Biochemist: How does a nanobody grip a site that mixes aromatic rings, acidic side chains and exposed backbone? Our target is a flavin reductase family protein from a Deltaproteobacteria bacterium.

Target sequence: MWHYKDFIFGELPCIVTFVSVEVGGKQNIMTASGMFVSDAPPLIAISLSKESATHRLISKAKEFVVNIASTDQVGLAEKLGAIHGESVDKLKKFNILTEPASAIRSTRITNCFANLECKLIRSIKEGNYILYIGKVVAHKVRPKLKPLIWFENKYYRLGKKLA

Starting nanobody: QVQLQESGGGLVEAGGSLRLSCLGSGLISGLILYGWFRQAPGKEREFVASIRRIDGSTNYADSVKGRFTISRDNAKNTVYLQMSSLKPEDTAVYYCAGKRFFAPDVWGQGTQVTVSS

Backbone model:
Amino acid sequence: MWHYKDFIFGELPCIVTFVSVEVGGKQNIMTASGMFVSDAPPLIAISLSKESATHRLISKAKEFVVNIASTDQVGLAEKLGAIHGESVDKLKKFNILTEPASAIRSTRITNCFANLECKLIRSIKEGNYILYIGKVVAHKVRPKLKPLIWFENKYYRLGKKLA
Amino acid sequence: QVQLQESGGGLVEAGGSLRLSCLGSGLISGLILYGWFRQAPGKEREFVASIRRIDGSTNYADSVKGRFTISRDNAKNTVYLQMSSLKPEDTAVYYCAGKRFFAPDVWGQGTQVTVSS
Repeated sequence: MWHYKDFIFGELPCIVTFVSVEVGGKQNIMTASGMFVSDAPPLIAISLSKESATHRLISKAKEFVVNIASTDQVGLAEKLGAIHGESVDKLKKFNILTEPASAIRSTRITNCFANLECKLIRSIKEGNYILYIGKVVAHKVRPKLKPLIWFENKYYRLGKKLA
Repeated sequence: QVQLQESGGGLVEAGGSLRLSCLGSGLISGLILYGWFRQAPGKEREFVASIRRIDGSTNYADSVKGRFTISRDNAKNTVYLQMSSLKPEDTAVYYCAGKRFFAPDVWGQGTQVTVSS
């Protein structure tokens, strides 16, 4: 429906994540994607807009949580994707429940498929975004939940197992 | 939430001009693209023009290139569609739309443009 040149990344299926961070009594959460970087050591990358408050907090905290959204969290993903730069406590506004992380100060979001607790390794400015590479120092997986997928401007669940 | 409201539609003679406006309200910083779409009676909604919020780059449907111009006014949170050399086949309801990351598109309610011969 949009012009084909506007769909350069429409063909890229993505996991949906909530990136959370806390430092100096301030906390923020924003929707993003995530990318595998390495398994030894375990590294993941996220890319955040320079317009977001979250990228500024990560630079100070030197840590963040990559919360892999579950299929039960489509509504939350939509709400967080619609709000940028807001300093209001999003956790209270959207009734987002959190739990303490096991290895870092930033909290984990409950009911996610997985939580990856990250120490910041490197940040790289590219265009209007900052790429953050994090070392996963702890993780939690909820095997009964399913990961949320974004593809062609829509949310999907995983289909049937093929192998 | 983001809301989009169109205005400026109406009746115009072929060869004439009309400017549509789309006022954005709420958290518009989450939009990556603004667009205009149109739907003629009995037809599918079709793309007209787009403008990328960050860098202002534009795309147009072939049927409107050279006749329509999309633009924006950041201070007013408003996107415009300047239509000129209008033809009867441009008759449609025109919709403003916004594309977001990880959320559905936002749509206005539409404004009627009627081009008489």

Structural biologist: Every structure and outcome here is predicted by a model, with no binding measured. Numbering is sequential along each chain, without an antibody scheme.

Initially, binder L33, F37, F47, A97, K99 and D105 surround target W2, while binder S50 and N59 hydrogen-bond to target D6. In CDR3, F102 lies against target T31, A32, S33 and W150. Each round edits the baseline, the best design so far.

Biochemist: How does the first round go, with N59K, A97F, G98F and F101Y?

Structural biologist: It ranks lower, and the model cannot place the binder reliably. Binder A97 and G98 sit by target W2, so added rings may crowd it, but all four edits share suspicion.

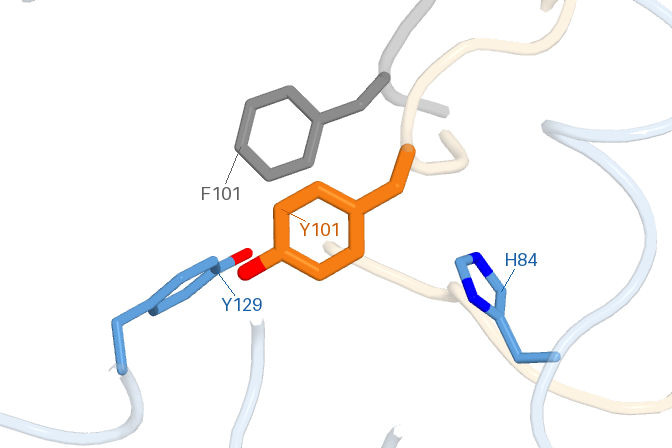
F101Y, overlaid on the earlier pose near target H84 and Y129, with the old side chain gray, the new orange and target residues blue. Throughout, dashed lines are the polar contacts of just the one model drawn; the description keeps to bonds found in a majority of the models.

Biochemist: What about G30S in CDR1?

Structural biologist: The rank is essentially unchanged. Glycine grazes target H84; serine also brushes G81 and A82, and binder F102 reaches target V16. These additions apparently matter little, and the baseline stays.

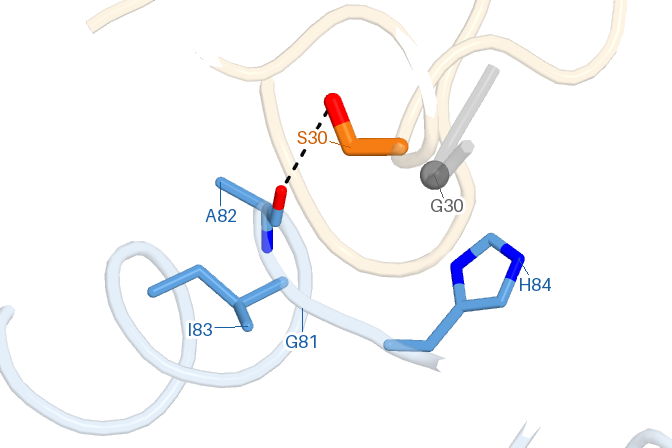
G30S beside target G81, A82, I83 and H84.

Biochemist: And D105Y in CDR3?

Structural biologist: That ranks lower, with an uncertain pose. Aspartate hydrogen-bonds to target W2 and N153, and a bulky phenol probably cannot reproduce that compact polar arrangement.

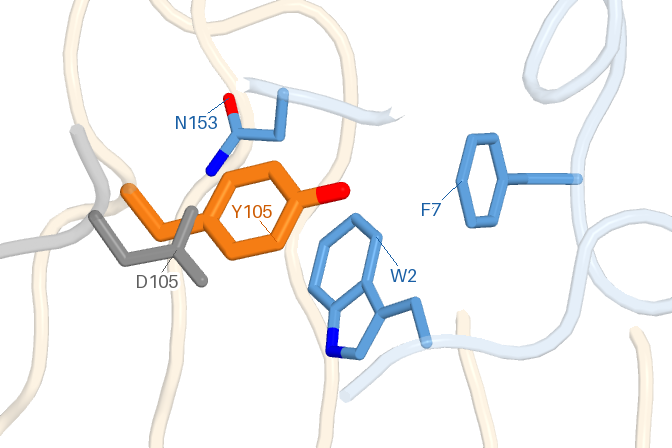
D105Y with target W2, F7 and N153.

Biochemist: Suppose we combine L27G and F102Y?

Structural biologist: The pair ranks higher and becomes the baseline. In CDR1, glycine only skims target I83, where leucine rested. Tyrosine keeps phenylalanine's contacts, including the backbone hydrogen bond to target Y155, and adds C14. Binder P104 also gains Y155. The extended ring may fill its space better, though either edit could be responsible.

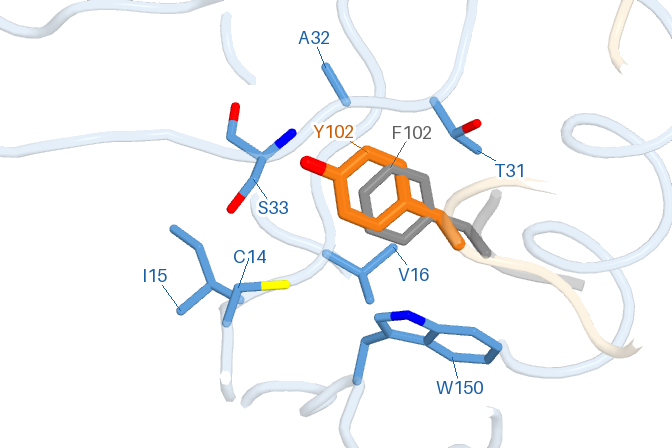
F102Y among target C14, T31, A32, S33 and W150.

Biochemist: Next, G30K, Y34F, Y102H and D105R?

Structural biologist: Far lower, with no dependable pose. Histidine shrinks the ring against target W150, and arginine reverses the charge of a hydrogen-bond partner of target W2. Either could hurt, but neither is isolated.

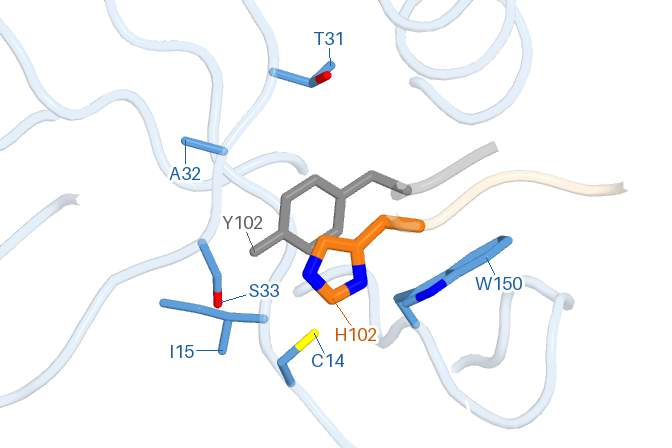
Y102H overlaid on the earlier pose, near target C14, T31 and W150.

Biochemist: How about S29T with Y102N?

Structural biologist: This ranks far lower, and placement is unreliable. Binder S29 has only glancing contacts, so I suspect asparagine, which cannot cover target T31 to S33 and W150 as a ring does.

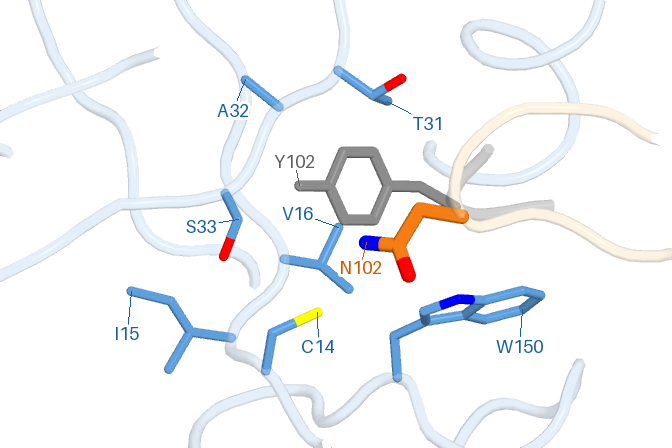
Y102N overlaid on the earlier pose, near target T31, S33 and W150.

Biochemist: What do G27L, G30S, I54R and Y102F do?

Structural biologist: They rank lower, leaving the pose in doubt. Two edits are reversions, so this is the second round's variant plus I54R. That implicates arginine, which may fit poorly where CDR2's isoleucine meets target E51 and N128.

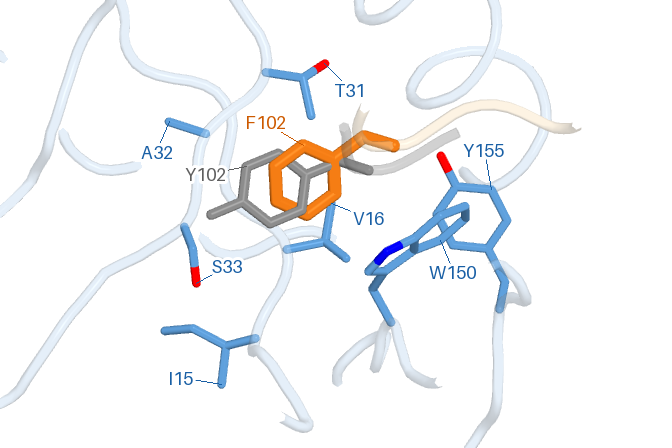
Y102F near target V16, W150 and Y155.

Biochemist: And S29A with G30Y?

Structural biologist: The design ranks lower. Tyrosine settles against target H84, but alanine loses serine's light touches on target E51, H84 and G85. A new ring contact does not guarantee a gain.

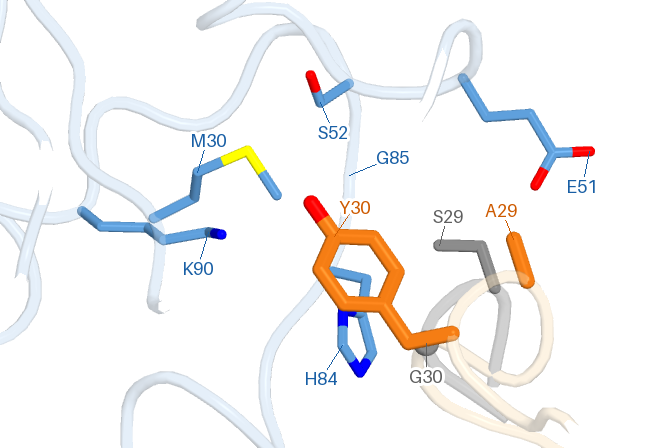
G30Y and S29A near target E51, H84 and G85.

Biochemist: What does Y102R do alone?

Structural biologist: It ranks far lower, without a credible pose. Tyrosine nestles between target C14, T31 to S33 and W150, where a flexible, charged side chain presumably fits badly and is costly to bury.

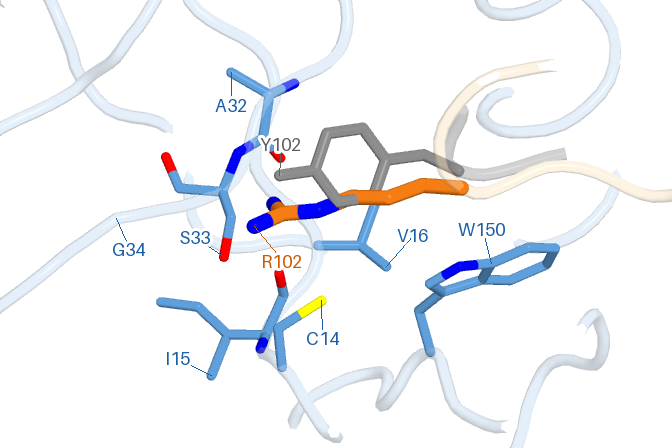
Y102R overlaid on the earlier pose, near target C14, S33 and W150.

Biochemist: Then I28L, S50N, R52I and R100G?

Structural biologist: Together they rank far lower, and the model finds no firm placement. CDR2's S50 hydrogen-bonds to target D6, while CDR3's R100 leans on target A82. Disturbing either might matter; I cannot separate the edits.

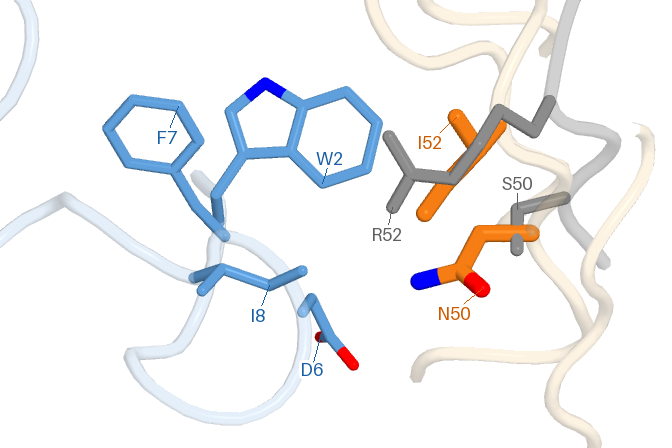
S50N and R52I beside target W2, D6, F7 and I8.

Biochemist: What of S29Y, N59Q, A97I and A103T?

Structural biologist: The variant ranks far lower, its pose unresolved. Binder A97 touches target W2, and binder A103 lies near target G81 and W150. Branched replacements may crowd those spots, though the cause remains open.

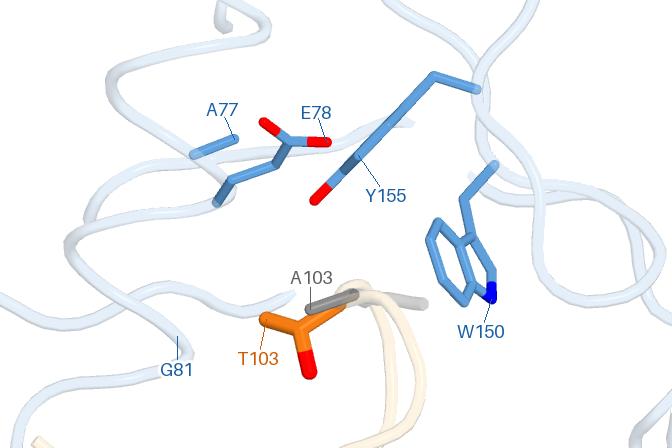
A103T near target E78, G81, W150 and Y155.

Biochemist: And R100F by itself?

Structural biologist: It ranks far higher, giving a new baseline. Phenylalanine rests on target A82 as arginine did, and binder A103 now sits snugly against target G81. A neutral ring plausibly suits this small nonpolar helix patch better than a charge, though the contacts explain the size of the gain only partly.

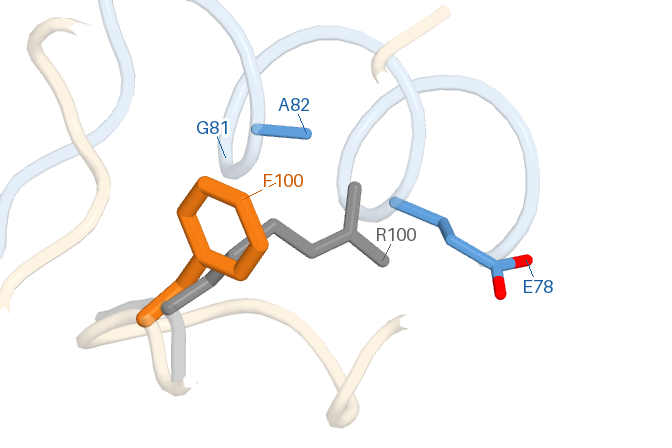
R100F beside target E78, G81 and A82.

Biochemist: Now G30S, L31I, I54S and N59Q?

Structural biologist: These rank higher, and all four enter the baseline. Binder S30 hydrogen-bonds to target I83's backbone and contacts H84, while binder F101 gains a backbone hydrogen bond to target W150. On the binder, position 31 still makes no lasting contact, S54 loosens from target N128, and Q59 touches target H3 and D6 without asparagine's hydrogen bond. The new bonds may help, but G30S alone was neutral earlier, so no edit gets individual credit.

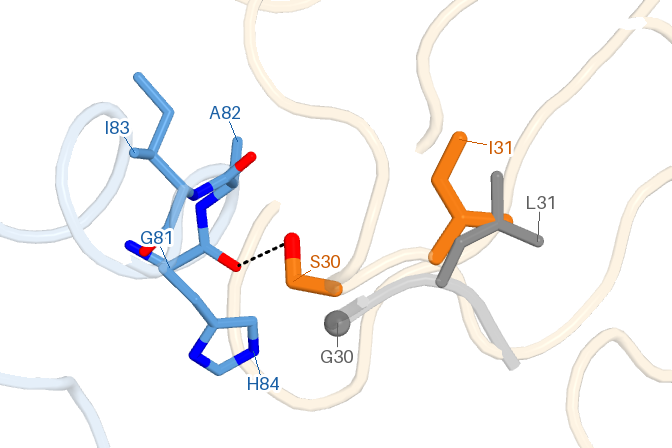
G30S and L31I near target I83 and H84.

Biochemist: What happens with L33Y, Y34T, G98L and P104L?

Structural biologist: The rank is far lower and the pose indeterminate. The first three positions border target W2, and proline contacts target E78, W150 and Y155. Crowding or a less rigid CDR3 could explain it.

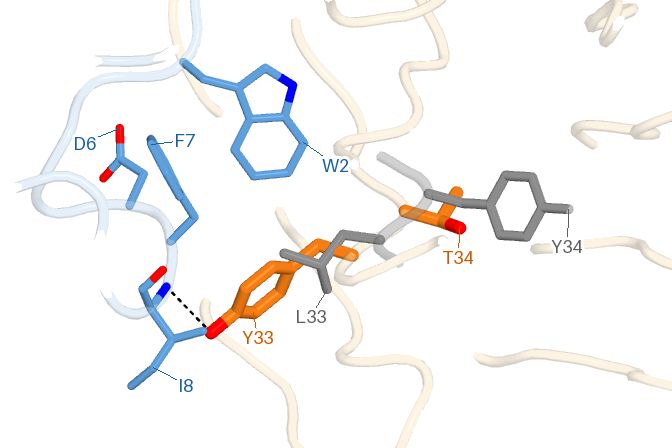
L33Y and Y34T near target W2, D6 and F7.

Biochemist: And A97P, F101M, Y102K and A103Y?

Structural biologist: That set ranks far lower, with no trustworthy placement. It removes the rings facing target F9, Y129 and W150 and adds bulk against target G81. Lysine echoes the earlier arginine at binder 102, but the blame cannot be divided.

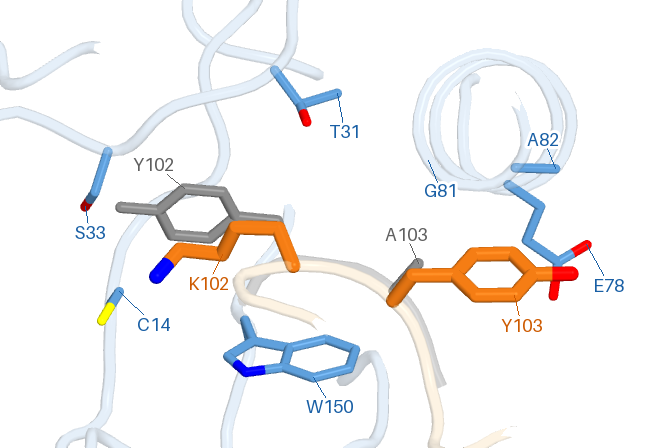
Y102K and A103Y near target T31, G81 and W150.

Biochemist: How does Q59M fare in CDR2?

Structural biologist: Lower. Methionine keeps target H3 and D6 and adds K5, but binder Y102 loses target W150. An amide probably suits these polar neighbours better than a thioether.

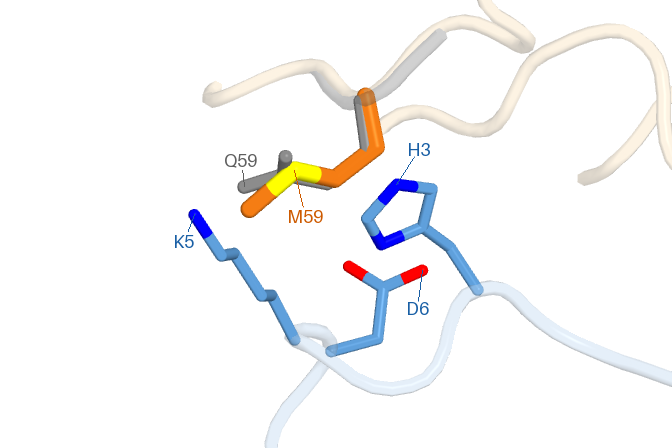
Q59M with target H3, K5 and D6.

Biochemist: What about F101Y alone?

Structural biologist: It ranks far lower. The ring still meets target F9 and Y129, but its residue's backbone hydrogen bond to target W150 disappears, as does binder R52's bond to the backbone of target F7. Binder Q59 gains target K5. Accommodating the hydroxyl may shift the loops.

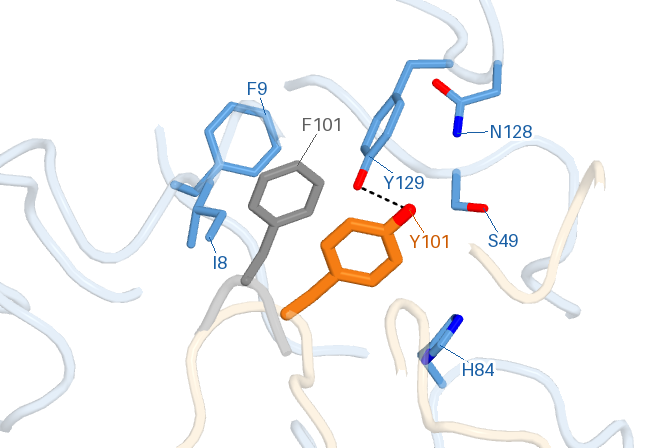
F101Y near target F9, N128 and Y129.

Biochemist: And Y102S with P104D?

Structural biologist: They rank far lower, and the pose cannot be trusted. Both replace rings that contact target W150, and aspartate could bring negative charge beside target E78. Either might be responsible.

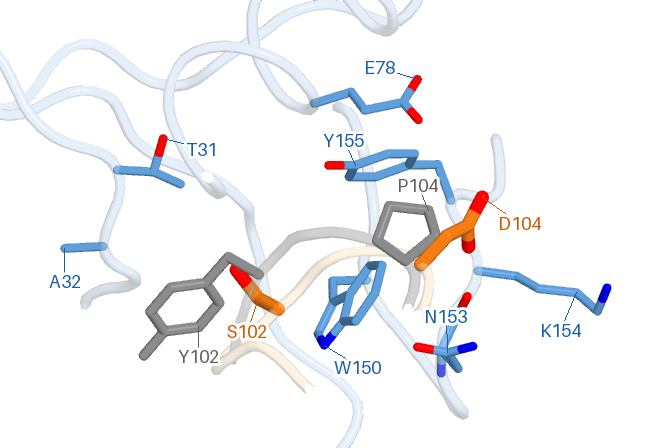
Y102S and P104D overlaid on the earlier pose, near target E78, W150 and Y155.

Biochemist: Which design comes out best?

Structural biologist: The one carrying L27G, G30S, L31I, I54S, N59Q, R100F and F102Y. It ranks far higher than the start, with a confidently predicted interface.

Final sequence: QVQLQESGGGLVEAGGSLRLSCLGSGGISSIILYGWFRQAPGKEREFVASIRRSDGSTQYADSVKGRFTISRDNAKNTVYLQMSSLKPEDTAVYYCAGKFFYAPDVWGQGTQVTVSS

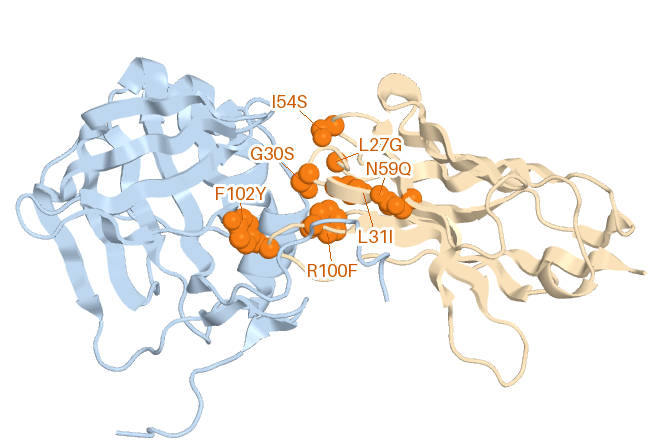
The final complex, with the target pale blue, the binder pale orange and side chains changed from the start as orange spheres.

Biochemist: So what does this target want?

Structural biologist: The predictions favor an aromatic CDR3: binder F100 over target A82, F101 against target F9 and Y129, and Y102 between target C14, T31 to S33 and W150. Compact binder A103 and P104 follow, against the target's helix.

They also favor enclosing target W2 with binder L33, F37, F47, A97, K99 and hydrogen-bonding D105. Polar binder side chains serve the other contacts: S50 and Q59 at target D6, R52 at target F7's backbone, R53 in a salt bridge with target E51, and S30 at target I83's backbone.

On the binder, the clearest things to avoid are arginine at 100 or 102, tyrosine at 101 or 105, and methionine at 59. Small polar residues at 102 and extra bulk around target W2 also look unfavorable, though that evidence comes largely from combined edits.